# Shaping an antibody against a cyanobacterial thioesterase domain

The target is a thioesterase domain-containing protein from the Cyanobacteriota/Melainabacteria group: MKHSFTQRIIYQDTDAEGVVYYANYLGFFERGRMELLRQRGIALTEMKEKNDILFAINKVECDYLAPAKLEDKITITTEIIETGKVRIVFKQEALLDEKVLVSAKITACSLSAKDFRPVRLPTALAK

The starting binder is an antibody Fv: VH: EVQLVESGGGLIQPGGSLRLSCAASGLGNPFIYDHWVRQAPGKGLEWVSVLFGSSDSKYADSVKGRFTISRNNSKNTLYLQMNSLRAEDTAIYYCARMKGLNKVSWGQGTLVTVSS VL: DIQMTQSPSSVSASVGDRVTITCRASQGINIVLAWYQQKPGKAPQLLIYAAATLQSGVPPRFSGSGSGTDFTLTITSLQPEDFASYYCQQHYSYPIWTFGGGTKVEIK

The site spans the target's T14–Y21 loop region, helical residues including Y22, L26 and E30, and strand residues between I57 and Y64. Binder residues are marked HC (heavy chain) or LC (light chain), numbered sequentially along each chain. Every structure and outcome here is a computed prediction, untested by experiment.

## The HC CDR3 tip and its neighbours

Q: HC G100 grazes target Y22 and Y64, while HC L101 nestles against target Y22, L26 and Y64. Is HC G100L + HC L101W favourable for binding?

A: It is predicted to be strongly unfavourable. No reliable binding mode emerges. Both mutations add bulk, so crowding is plausible, though either could be responsible.

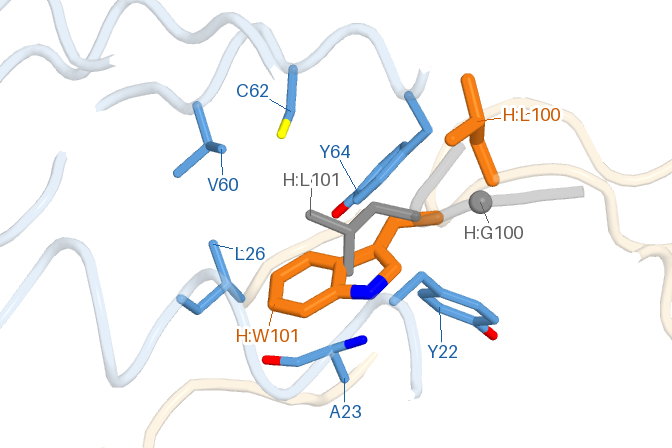
HC G100L + HC L101W overlaid on the earlier pose near target Y22, L26 and Y64, with old side chains gray, new ones orange and target residues blue. Throughout, dashed lines are the polar contacts of just the one model drawn; only those that persist from model to model count as bonds in the text.

Q: HC S54 hydrogen-bonds to target E17, and LC I31 rests against target L26 and I57. Does HC S54A + LC I31L outperform the running best, still the starting design?

A: No, they are predicted to perform alike, so neither mutation is kept. The alanine only brushes E17 and the leucine retains just I57. New contacts elsewhere, including HC F52 against target A16, may compensate.

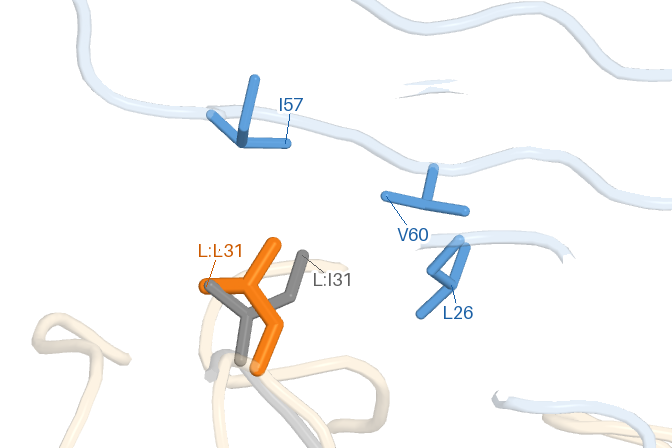
LC I31L beside target L26, I57 and V60.

Q: LC H91 hydrogen-bonds to target Y21 and Y22 and leans on the latter, which HC G100 also skims. How does HC G100D + LC H91Y alter recognition?

A: Predicted recognition worsens sharply, leaving no dependable pose. A charge beside aromatic rings could be costly, as could a larger ring replacing histidine.

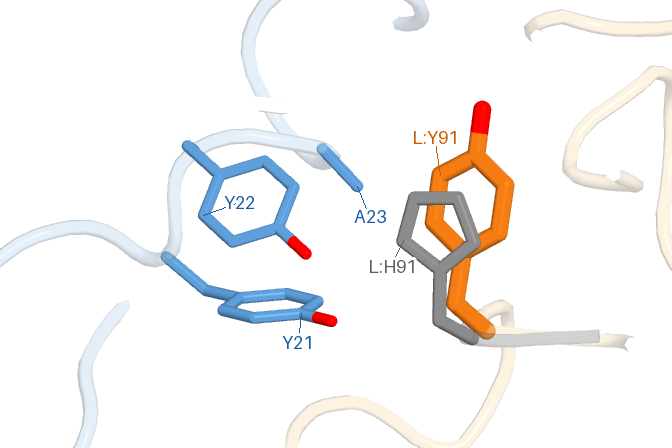
LC H91Y overlaid on the earlier pose, with target Y21, Y22 and A23.

Q: HC S54 bonds to target E17, and HC L101 lies among target Y22, L26 and Y64. With HC S54D + HC L101Y, would the complex be more or less stable?

A: Much less stable, by prediction, and its geometry becomes uncertain. Aspartate may repel E17, and tyrosine may overfill the leucine's space.

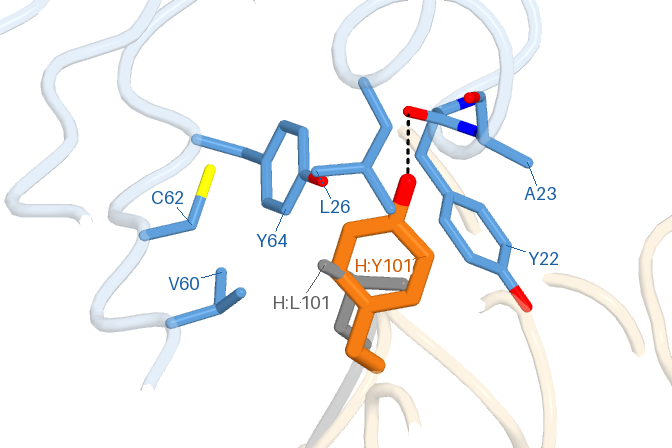
HC L101Y among target Y22, L26 and Y64.

## Around target Y21 and Y22

Q: HC M98 contacts target Y22. LC Y94 lies against target T14, D15 and Y21 and hydrogen-bonds to the T14 backbone. Is binding lower or higher after HC M98F + LC Y94E?

A: Predicted binding is far lower, without a trustworthy pose. Glutamate brings negative charge toward D15, a likely penalty, although the rigid phenylalanine might also fit poorly.

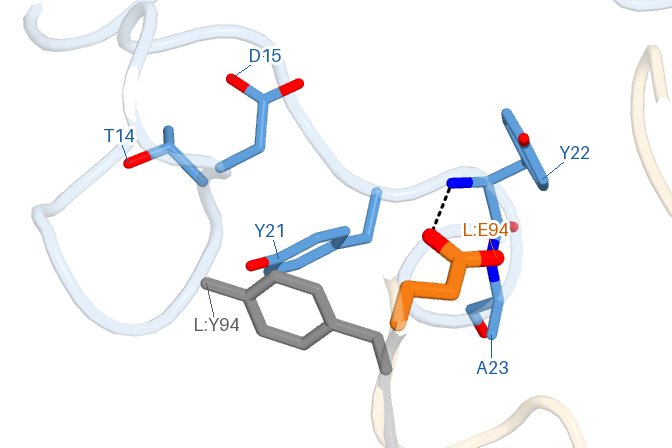
LC Y94E near target T14, D15 and Y21.

Q: HC L101 and LC I31 both touch target L26, reaching also to target Y22 and Y64, and to target I57, respectively. Would HC L101S + LC I31L strengthen binding?

A: No, it is predicted to weaken greatly, with no clear docking arrangement. LC I31L was tolerated earlier, so suspicion falls on serine, probably too small and polar for this hydrophobic patch.

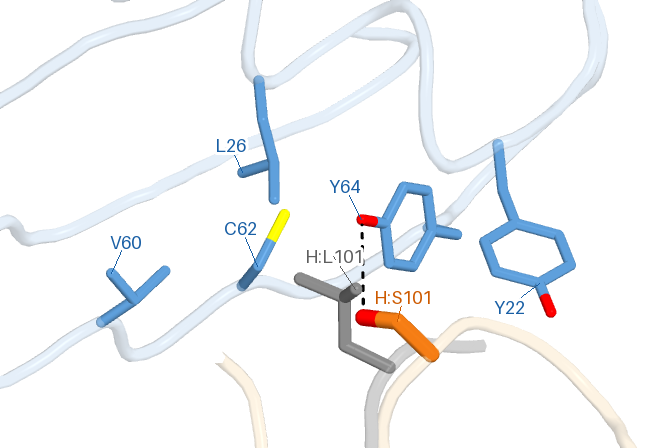
HC L101S near target Y22, L26 and Y64.

Q: HC F31 sits against target V19, Y64, A66 and P67, while HC K99 has no lasting target contact. Is HC F31M + HC K99Y favourable or unfavourable?

A: Favourable in the prediction, and this becomes the running best. Methionine contacts V19 and target Y22, and both new residues hydrogen-bond to Y22 through their backbones. Flexible methionine may let the loops settle around that tyrosine, but the mutations' contributions cannot be separated.

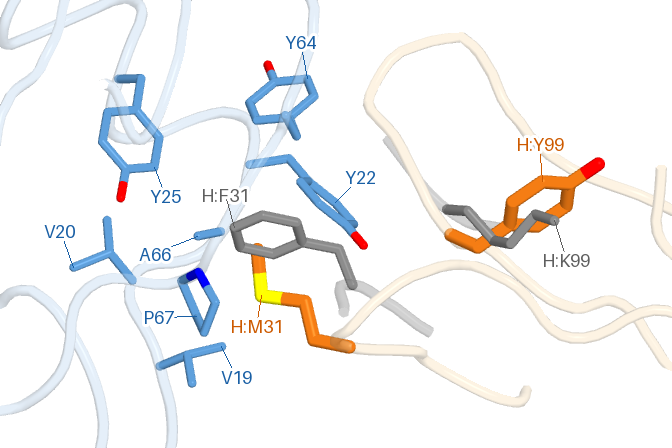
HC F31M + HC K99Y with target V19, Y22, Y64 and P67.

Q: HC Y33 presses on target Y21 and Y22, and the HC Y99 backbone bonds to Y22. Does HC Y33F + HC Y99L outperform the running best?

A: No, it is predicted to underperform badly, and no convincing complex forms. The lost HC Y33 hydroxyl may matter, or leucine may reshape CDR3; the contacts do not settle this.

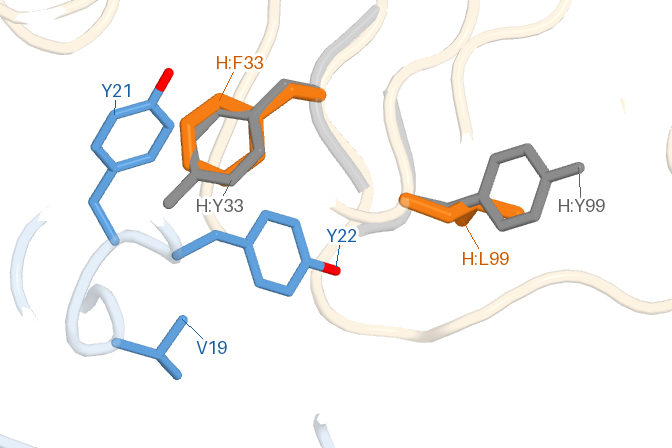
HC Y33F + HC Y99L overlaid on the earlier pose beside target V19, Y21 and Y22.

Q: Again HC Y33 meets target Y21 and Y22, and HC S54 bonds to target E17. How does HC Y33V + HC S54R alter recognition?

A: Modelled recognition deteriorates severely, with no reliable pose. Arginine should complement E17, so the likelier problem is valine falling short of the target's rings.

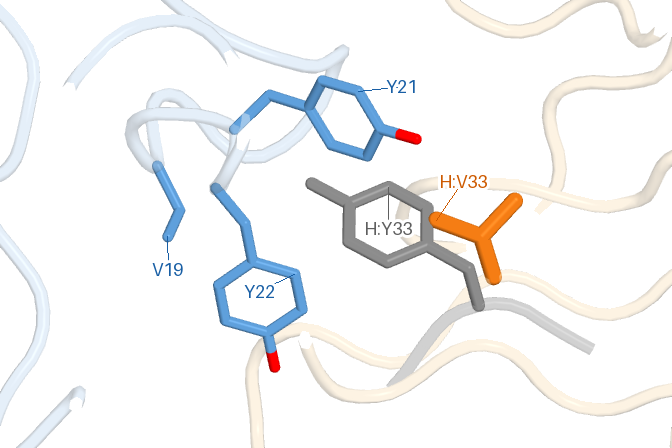
HC Y33V near target V19, Y21 and Y22.

Q: HC D56 lies near the similarly charged target D15 and E17, and HC Y33 adjoins target Y21 and Y22. Would HC Y33W + HC D56E make the complex more or less stable?

A: Less stable, as computed. Tryptophan keeps both ring contacts, and glutamate still faces E17. However, HC M31 leaves target V19 and HC Y99 loses its bond to Y22, suggesting that the larger ring displaces its neighbours.

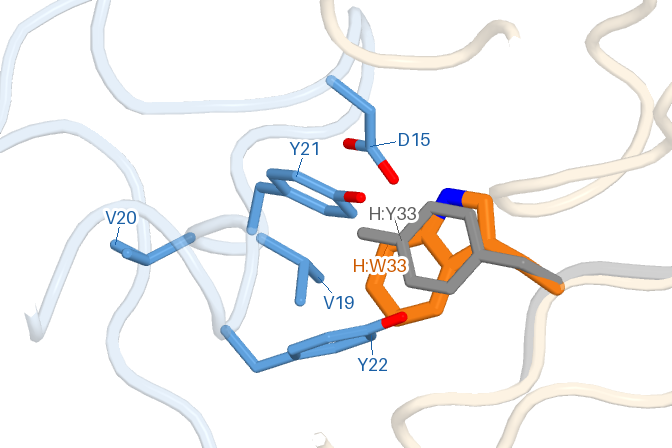
HC Y33W with target D15, V19, Y21 and Y22.

## The target's strand and acidic loop

Q: LC T53 touches target K59 and hydrogen-bonds to the target V60 backbone, while HC G100 lightly meets target Y22 and Y64. Is binding lower or higher after HC G100A + LC T53D?

A: Far lower in the model, which finds no secure pose. Aspartate might attract K59, but cannot donate a hydrogen bond as threonine does. Alternatively, even alanine may strain a loop suited to glycine.

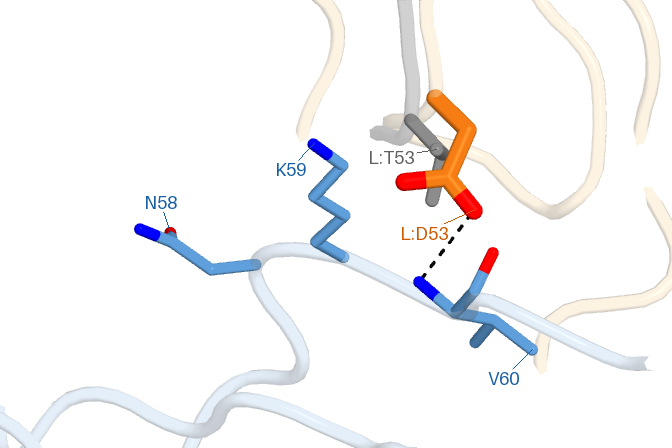
LC T53D beside target N58, K59 and V60.

Q: LC T53 contacts target K59 and V60, and in the running best LC Y94 rests only on target Y21. Would LC T53E + LC Y94F strengthen binding?

A: No, predicted binding weakens drastically and the pose is unresolved. Both mutations remove a hydroxyl. Another acid replacing LC T53 casts suspicion on that change, without clearing the phenylalanine.

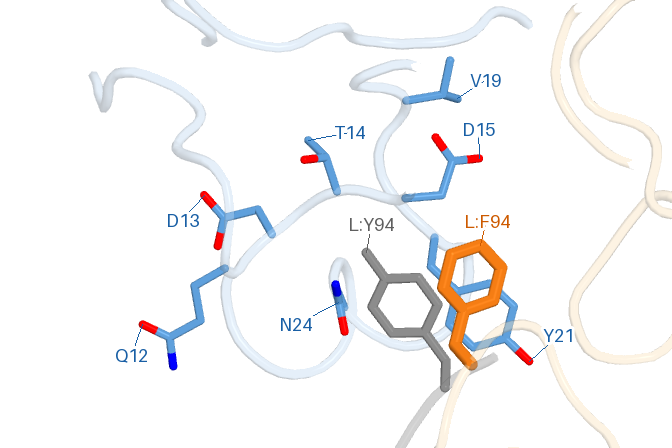
LC Y94F near target Q12, T14, D15 and Y21.

Q: HC S55 makes no persistent target contact, and LC Y94 leans on target Y21. Is HC S55G + LC Y94K favourable or unfavourable?

A: It is predicted to be favourable and becomes the running best. Lysine hydrogen-bonds to the backbones of target Q12 and T14, and its charge probably suits this acidic loop. Glycine makes no steady contact but may help CDR2 settle, as HC F52 gains packing against target A16 and HC S54 against target E17. HC Y33 also gains a hydrogen bond to target D15. Neither mutation alone can be credited.

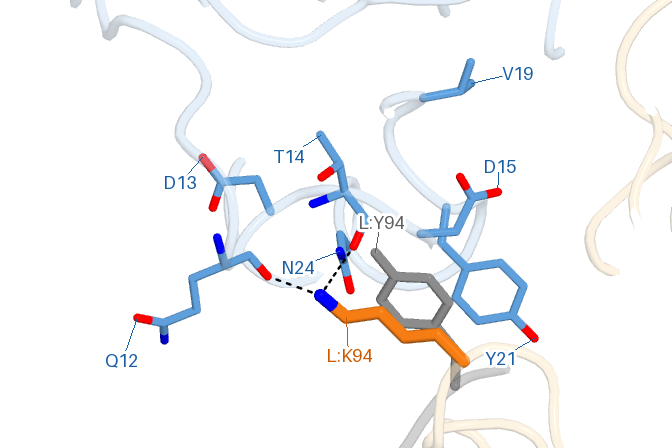
LC Y94K with target Q12, D13, T14 and D15.

Q: HC S54 now touches target E17 and bonds to it through the backbone, as HC Y99 bonds to target Y22. Does HC S54R + HC Y99R outperform the running best?

A: No, their predicted binding is similar, and the running best stays. HC R54 preserves the E17 contacts, while HC R99 merely skims target Y64. HC M31 trades target V19 and Y22 for Y64, perhaps offset by HC G55 bonding to E17 and HC L101 meeting Y22. Tolerance of arginine here further implicates HC Y33V in its earlier pairing.

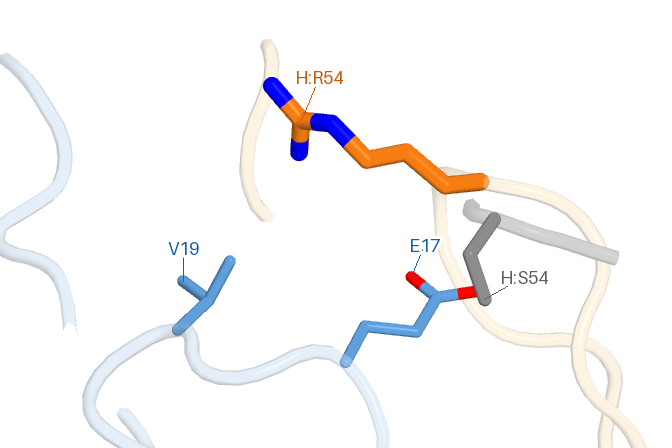
HC S54R beside target E17 and V19.

## What this target wants

The best design carries HC F31M + HC S55G + HC K99Y + LC Y94K and is predicted to bind far better than the start: VH: EVQLVESGGGLIQPGGSLRLSCAASGLGNPMIYDHWVRQAPGKGLEWVSVLFGSGDSKYADSVKGRFTISRNNSKNTLYLQMNSLRAEDTAIYYCARMYGLNKVSWGQGTLVTVSS VL: DIQMTQSPSSVSASVGDRVTITCRASQGINIVLAWYQQKPGKAPQLLIYAAATLQSGVPPRFSGSGSGTDFTLTITSLQPEDFASYYCQQHYSKPIWTFGGGTKVEIK

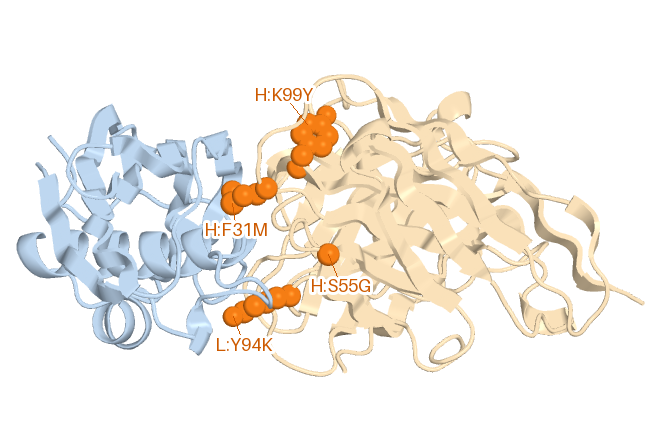
The final complex, with the target pale blue, the binder pale orange and side chains that differ from the start as orange spheres.

The predictions favor surrounding target Y21 and Y22 with tyrosine at HC 33, methionine at HC 31 and HC 98, histidine at LC 91, and backbone hydrogen bonds from HC M31 and HC Y99. They favor leucine at HC 101 against target L26 and Y64, beside glycine at HC 100, and an aliphatic residue at LC 31. Along the strand, they favor threonine at LC 53, bonding to the target V60 backbone. At the acidic loop, they favor lysine at LC 94 together with glycine at HC 55, while HC 54 accepts serine, alanine or arginine.

They disfavor acids at HC 54, LC 53 and LC 94, any side chain at HC 100, and replacing HC Y33 or HC L101. Because every variant paired its mutations, these single-position lessons remain inferences.